# Design review: an antibody Fv against an SCP2 domain-containing protein

A helical methionine stood out in the binding site, with aromatic residues on one side and acidic loops and short strands on the other. The target was an SCP2 domain-containing protein from an Alphaproteobacteria bacterium, and the binder was an antibody Fv. All structures were computed, so every effect on binding is a prediction, not a measurement.

Target sequence: MSDANTPNSLLAAAQKTFTEPFGGAITLLVEGGSDKAIRIDGRKTPPVVSAANAGGKADCIWRAAPDILLRAISGERGFESVYVSGQLSICGDMSVVARLNLKQAK

Starting design: VH: EVQLVQSGAEVKKPGESLKISCKGSGYTFTRYFIGWVRQMPGKGLEWMGIIYPGDSNTRYSPSFQGQVTISADKSISTAYLQWSSLKASDTAMYYCARESDPGSEFAFWGQGTLVTVSS VL: DIVMTQSPDSLAVSLGERATINCKSSQSLYHSKLGLNLLAWYQQKPGQPPKLLIYWASKRESGVPDRFSGSGSGTDFTLTISSLQAEDVAVYYCQQILELPSTFGQGTKVEIK

Predicted complex (target, then binder):
């Protein structure tokens, strides 16, 4: 029940947040959902955000609980903190993250 | 305990195919990237590529793109490095390694597979 | 691709003395969004796979002795062994973990003088 609502909320947030190209692609994997993924193709102008099954190709993979993923893409303060603590896993090409313009809270 | 156990040493001739393996245990295999690293005799470490076994998402170093195939079989927690046609210059030690959580550094390493390709 | 250059290629140090290994990257490894320098150090003893020593430029991996420390930022990084022990004879590698393809330095061989 909660899983069905979380991907829609995350998809909507990603569509609002990823509005500028960043020269790469990201897959968001929701922890606990086996086939639930959101793809962000930042090579397009504007980026193309879609719901997708796991198995798509991306330059980096982000994995966390739904609320952590939502915080990370909304630019809330603590992005560094959730990564350093291990709540957010980011694997692959870390330079993709460096190029994002998500208006991080200070 | 996280462990990566690689297949045994190989002695091959140029033109032969080869598939070497890396079996992961002590963790959820599908949740972590596995990388392959080459070390030619007397040389340093070379990053070859990585795979995410959960979805087979694979990235290669340009030097190895099209030269090898990285794959995984998640049903037996095993990653593979594969050549369709070996060259003498493929003689090297090959390591698999697992990325850390949450980072991209290699925290866990297999014991290595020595591949010798000679006439 | 980011080129990693280590110096020196080899180093001979007396037991108990300080060993210093430098690593320079062709581009900054500082990740402003994470506040981290994305550089790792590895030790490879003869006949063994590499072992992670340091990540995020200065964070010691669990189980690594206190005599190993990493420092530096941007493009210039240093691995220091404060008091060399016999078991520290190895080749040491830096690695940039900022972007793919990830790349290693060429290695620095440390020996006892």

Binder residues carry H: or L: for the heavy or light chain, and target residues have no prefix. Numbering is sequential along each chain.

Initially, the light chain covered Met94, Phe79 and Tyr83, while the heavy chain met Asp59, Ile61 and Cys91. Each step mutated the reference, the best design so far, and its mutations were carried forward only if it became the new reference.

## 1. H:Asp101Tyr/L:Lys33Ser

H:Asp101 grazed Arg63 and Ser89, while L:Lys33 lay against Phe79 and Leu100 and hydrogen-bonded to the latter's backbone. In predicted binding, the pair was neither a gain nor a loss. The tyrosine settled against Ser89, perhaps offsetting the much fainter contacts of the short serine.

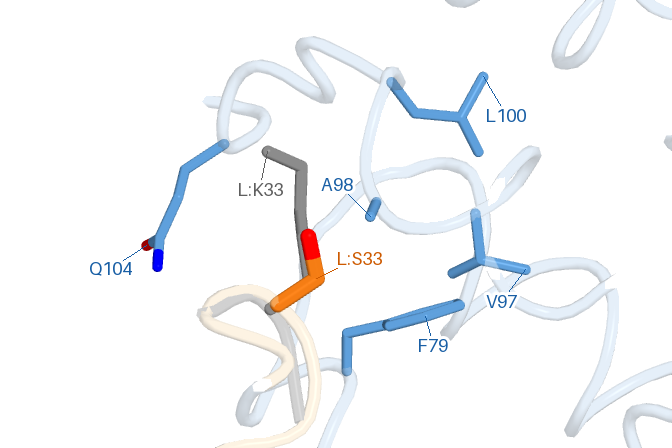
L:Lys33Ser near Phe79 and Leu100, with the old side chain gray, the new one orange and target residues blue. In every panel, a dashed line is a polar contact in that particular model; the text follows the consensus of the predictions, so the two can differ.

## 2. H:Asp55Asn/H:Glu99Tyr

H:Asp55 rested on Ala54, and H:Glu99 brushed Cys91 and Gly92. With both mutations, the binder was expected to bind much as before. The asparagine hydrogen-bonded to the Ala54 backbone and the tyrosine leaned on Cys91, apparently an even exchange.

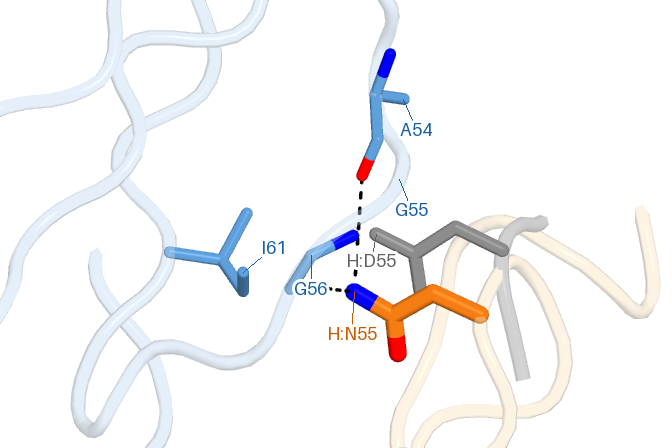
H:Asp55Asn beside Ala54, Gly55 and Gly56.

## 3. H:Arg59Lys/L:Ile97Gly

H:Arg59 formed a salt bridge with Asp59, and L:Ile97 scarcely reached Met94. According to the prediction, this variant bound better, and it became the reference. Lysine kept the bridge despite lying near the positive Arg43. Elsewhere, H:Ser104 gained contact with Met94, and L:Lys33 with Ala98. Removing the isoleucine side chain may have let the loops settle closer, although neither mutation was tested alone.

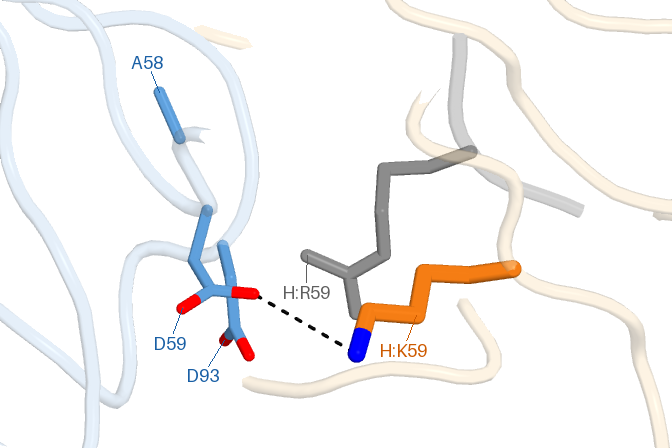
H:Arg59Lys with Asp59 and Asp93.

## 4. H:Ser100Gly/L:Leu100Ala

H:Ser100 lightly touched Cys91, and L:Leu100 sat against Asp93. As modeled, the pair appeared to impair binding. Glycine stayed marginal and alanine hardly reached Asp93, though H:Lys59 gained a salt bridge to that residue. Reduced packing or a more flexible CDR-H3 could have been responsible.

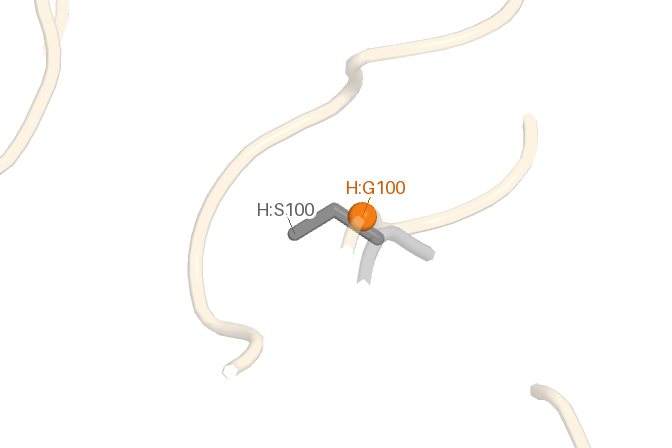
H:Ser100Gly, with no target residue close enough to draw.

## 5. H:Tyr32Arg/L:Gly35Phe

H:Tyr32 lay along Arg63, while L:Gly35 skimmed Glu80. For predicted binding, the change was neither an advance nor a setback. Arginine kept the Arg63 contact but brought like charges together, a cost that the phenylalanine's new contact with Glu80 may have balanced.

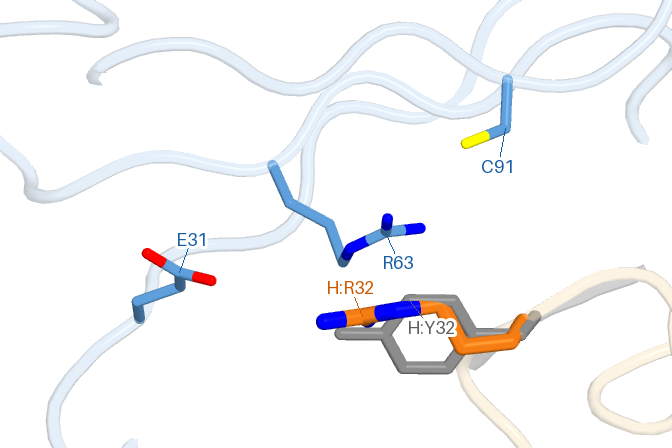
H:Tyr32Arg near Glu31, Arg63 and Cys91.

## 6. L:His31Asp/L:Leu100Asn

L:His31 nestled among Met94, Val97 and Ala98, hydrogen-bonding to the backbones of Met94 and Ala98. L:Leu100 adjoined Asp93. With these mutations, the binder was predicted to bind far less avidly. The variant could not be placed reliably on the target, so its contacts were unknown. Burying a carboxylate in the histidine's largely nonpolar niche was a plausible cause, though the asparagine may have contributed.

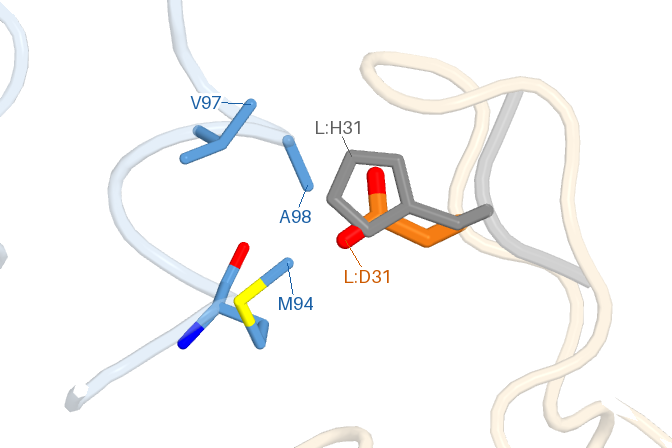
L:His31Asp near Met94, Val97 and Ala98, with the variant laid onto the earlier design's pose.

## 7. H:Ser100Met/L:Gly35Ser

H:Ser100 and L:Gly35 made only glancing contact, with Cys91 and Glu80 respectively. The prediction had this variant binding worse than the reference. Methionine found no steady partner, the new serine stayed peripheral, and H:Pro102 lost its hydrogen bonds to Ser89 and Ile90. Replacing H:Ser100 may have altered the shape of CDR-H3.

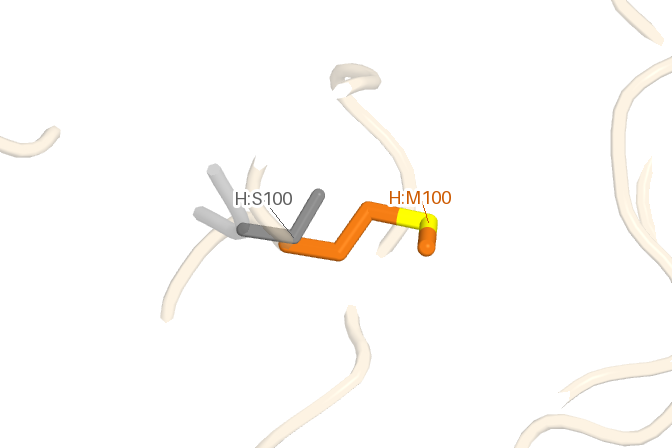
H:Ser100Met, with no target residue within drawing range.

## 8. H:Ser100Ala/L:Leu36Ser

H:Ser100 bordered Cys91 loosely, whereas L:Leu36 pressed against Tyr83 and Val84. In the model, these mutations appeared to weaken binding. Alanine kept the faint Cys91 contact, but the new serine left Val84 and only grazed Tyr83. Lost hydrophobic cover on that helix was a likely cost, although the alanine could not be cleared.

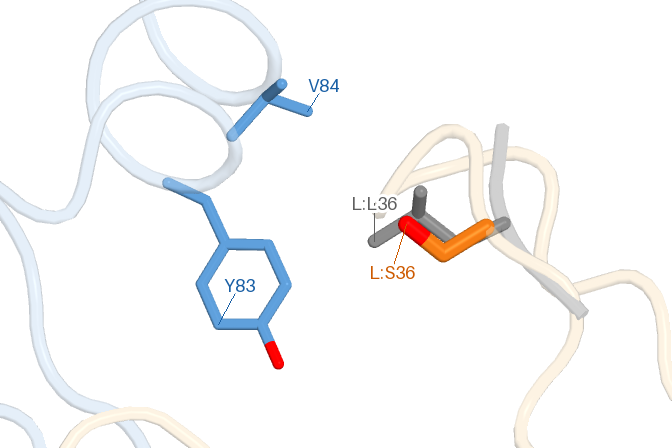
L:Leu36Ser beside Tyr83 and Val84.

## 9. H:Tyr52Phe/L:Ser32Ala

H:Tyr52 rested on Ile61, and L:Ser32 had no lasting target contact. In terms of computed binding, the pair was level with the reference. Phenylalanine held the Ile61 contact and alanine remained unengaged, suggesting that neither hydroxyl mattered much.

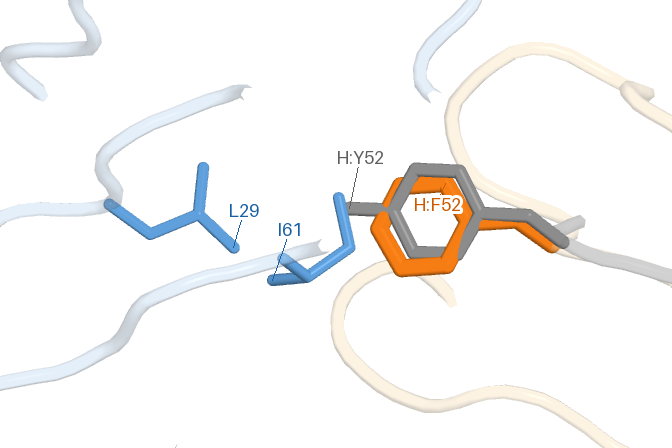
H:Tyr52Phe with Leu29 and Ile61.

## 10. H:Tyr32Gln/L:Leu100Ile

H:Tyr32 contacted Arg63, and L:Leu100 contacted Asp93. With both replaced, the binder was expected to bind less avidly. Isoleucine still met Asp93, but glutamine only brushed Arg63 and Cys91, and H:Pro102 lost its hydrogen bonds to Ser89 and Ile90. Weaker packing against Arg63, which arginine had preserved in step 5, may have contributed.

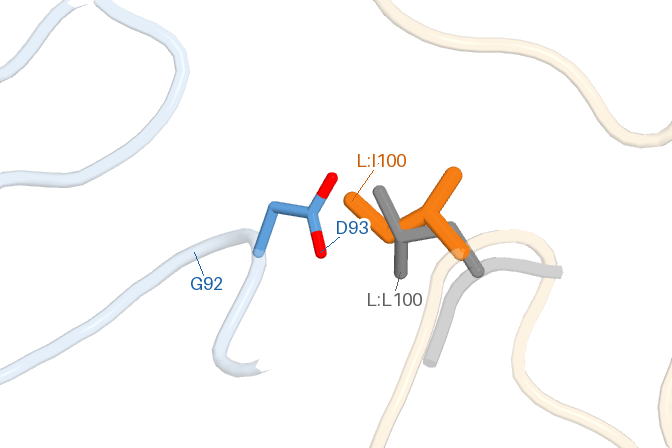
L:Leu100Ile next to Gly92 and Asp93.

## 11. H:Phe33Tyr/H:Pro102Ser

H:Phe33 covered Ile61, Cys91 and Gly92. H:Pro102 lay against Gly86 and Ser89, with backbone hydrogen bonds to Ser89 and Ile90. According to the prediction, the variant bound better, and it became the new reference.

Tyrosine retained the ring's contacts and added a hydrogen bond to the Asp59 backbone. Serine traded the proline's contacts for a backbone hydrogen bond to Tyr83, while H:Asp101 now bonded to Ser89 through its backbone. The added hydroxyl on the ring, the rearranged loop or both could have supplied the gain.

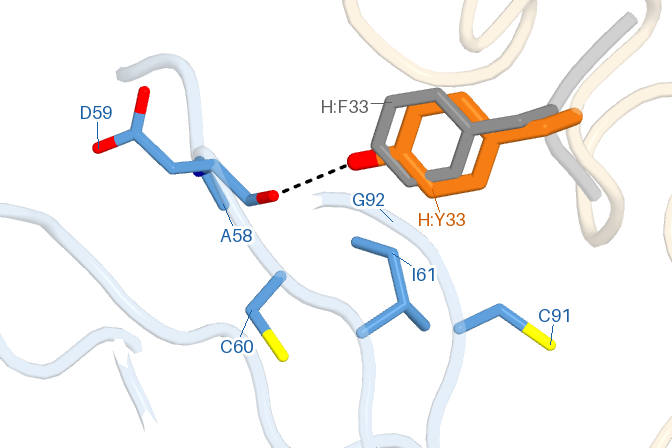
H:Phe33Tyr among Asp59, Ile61, Cys91 and Gly92.

## 12. H:Asp55Gly/L:Leu38Tyr

H:Asp55 by now leaned on Lys57 and hydrogen-bonded to the Ala58 backbone, while L:Leu38 touched Met94. Once modeled, the pair appeared to impair binding severely. The pose shifted, neither new residue held a steady contact, and salt bridges to Asp35 and Asp59 disappeared. Tyrosine may have been too large beside Met94, while glycine may have loosened CDR-H2.

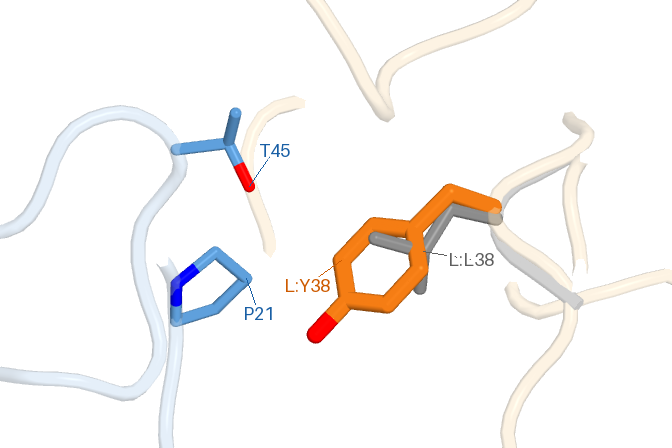
L:Leu38Tyr with Pro21 and Thr45, the old binder laid onto the new pose.

## 13. H:Asn57Asp/L:Leu100Tyr

H:Asn57 met Lys57 and hydrogen-bonded to the Ala58 backbone, and L:Leu100 rested on Asp93. In predicted binding, this was neither a gain nor a loss. Aspartate kept Lys57 but lost the hydrogen bond and sat near the negative Asp59. Tyrosine spread over Gly92 and Asp93 and made a backbone hydrogen bond to the latter, possibly compensating.

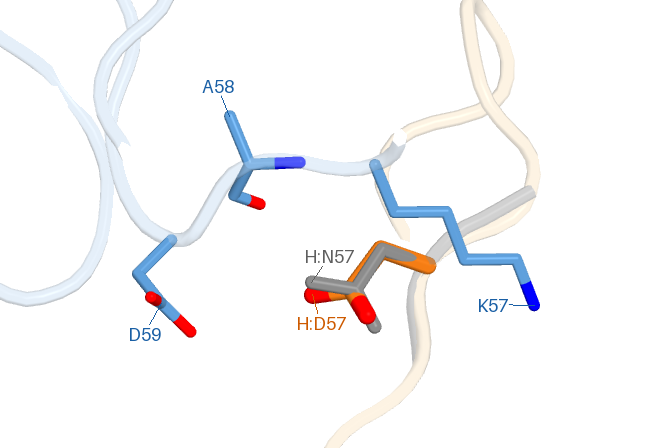
H:Asn57Asp alongside Lys57, Ala58 and Asp59.

## 14. H:Tyr33Ile/H:Asp55Tyr

H:Tyr33 spanned Ile61, Cys91 and Gly92 and bonded to the Asp59 backbone, while H:Asp55 held Lys57 and Ala58. With these mutations, the binder was predicted to bind much more weakly. Isoleucine retained only Cys91, and the new tyrosine lay against Thr27, Leu29 and Ala54 instead. Both positions thus let go of the Lys57 to Asp59 loop, a probable source of the loss.

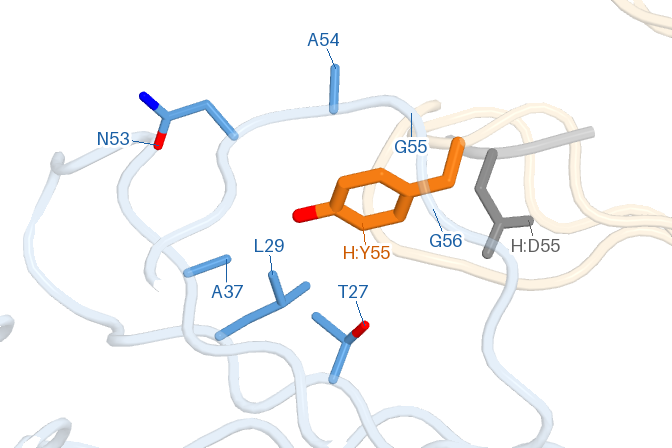
H:Asp55Tyr near Thr27, Leu29 and Ala54.

## 15. H:Lys59Arg/L:His31Phe

H:Lys59 paired with Asp59 near Arg43, and L:His31 occupied its niche at Met94, Val97 and Ala98. The prediction had this variant binding far worse than the reference. Arginine bridged to both Asp59 and Asp93. Phenylalanine filled the niche but could not hydrogen-bond to the target backbone, suggesting that a ring alone was insufficient there.

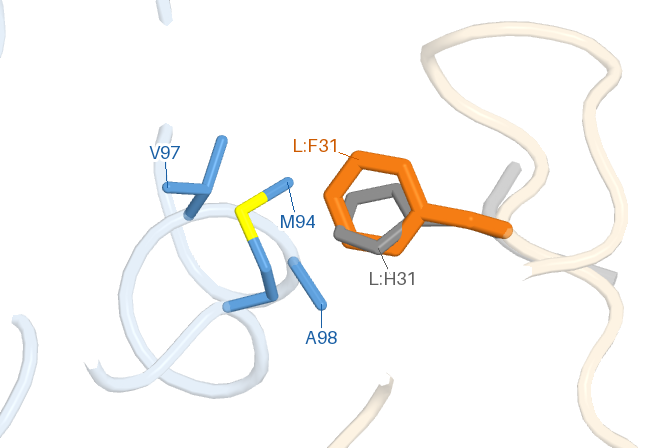
L:His31Phe against Met94, Val97 and Ala98.

## 16. H:Lys59Arg/H:Ser102Asn

H:Lys59 bridged to Asp59, and H:Ser102 made a backbone hydrogen bond to Tyr83. As modeled, the pair appeared to leave binding unaffected. Arginine switched to Asp93, and asparagine preserved the Tyr83 bond. Either basic residue therefore seemed acceptable, which pointed to L:His31Phe as the main liability in step 15.

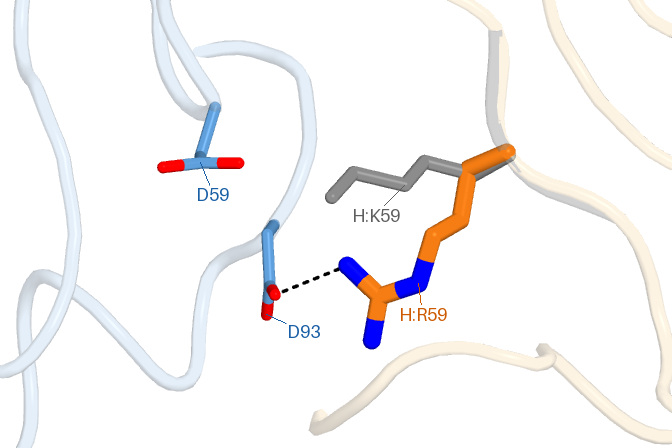
H:Lys59Arg with Asp59 and Asp93.

## 17. H:Tyr52Ala/H:Gly103Ala

H:Tyr52 covered Ile61, while H:Gly103 skirted Tyr83, Ile90 and Cys91. In terms of predicted binding, the pair was a large setback. H:Ala52 scarcely reached Ile61, H:Ala103 only grazed Tyr83, and H:Asp55 no longer rested on Lys57. Removing the ring probably left a gap, and CDR-H3 may also have needed glycine's backbone freedom.

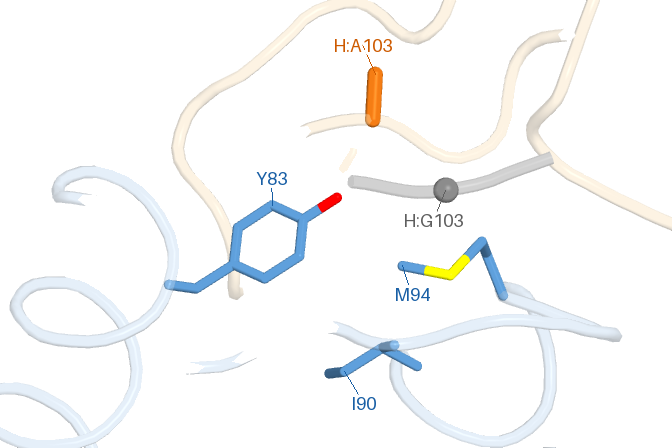
H:Gly103Ala near Tyr83, Ile90 and Met94.

## 18. H:Gly103Pro/L:His31Phe

H:Gly103 lightly touched Tyr83, Ile90 and Cys91, and L:His31 hydrogen-bonded to Met94 and Ala98 from its niche. With these mutations, the binder was expected to bind far less avidly. Proline met Ile90 and Met94, but H:Asp101 lost its backbone bond to Ser89. Phenylalanine again kept the packing without the hydrogen bonds, a likely cost that a stiffened CDR-H3 may have compounded.

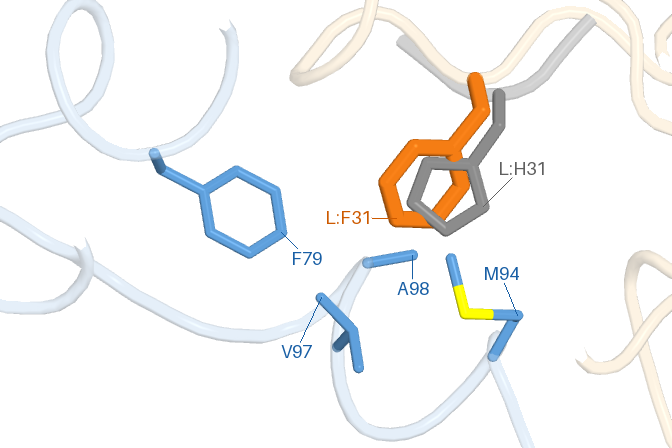
L:His31Phe with Phe79, Met94, Val97 and Ala98.

## The final design

The best design came from step 11 and carried H:Phe33Tyr/H:Arg59Lys/H:Pro102Ser/L:Ile97Gly. It was predicted to bind far better than the start, with a confidently modeled interface.

Final sequence: VH: EVQLVQSGAEVKKPGESLKISCKGSGYTFTRYYIGWVRQMPGKGLEWMGIIYPGDSNTKYSPSFQGQVTISADKSISTAYLQWSSLKASDTAMYYCARESDSGSEFAFWGQGTLVTVSS VL: DIVMTQSPDSLAVSLGERATINCKSSQSLYHSKLGLNLLAWYQQKPGQPPKLLIYWASKRESGVPDRFSGSGSGTDFTLTISSLQAEDVAVYYCQQGLELPSTFGQGTKVEIK

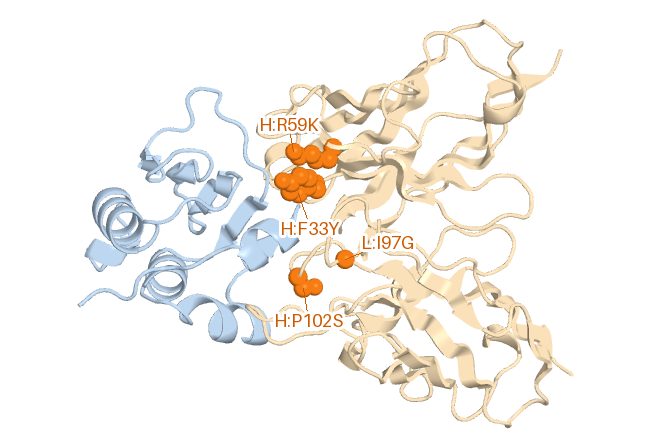
The final complex, with the target pale blue, the binder pale orange and side chains that differ from the start as orange spheres.

## What this target wants

Because mutations came in pairs, preferences at single positions remained inferences. On the helical side, the predictions favored L:His31, which combined packing around Met94 with hydrogen bonds to the target backbone. They also favored leucine at L:36, against Tyr83 and Val84, and at L:38, against Met94. L:Leu34 and L:Trp56 helped cover Tyr83 but were never varied.

Over the strands and loops, the predictions favored aromatic rings on Ile61, with tyrosine at H:33 and tyrosine or phenylalanine at H:52. Aspartate or asparagine suited H:55, and lysine or arginine suited H:59, facing Asp59 and Asp93. Glycine at L:97 and serine at H:102 each belonged to an improving pair.

The predictions argued against aspartate or phenylalanine at L:31, tyrosine at L:38, glycine or tyrosine at H:55, and smaller nonaromatic residues over Ile61. They also favored leaving H:Ser100 and H:Gly103 alone: both hardly touched the target, yet every variant that replaced either was predicted to bind worse.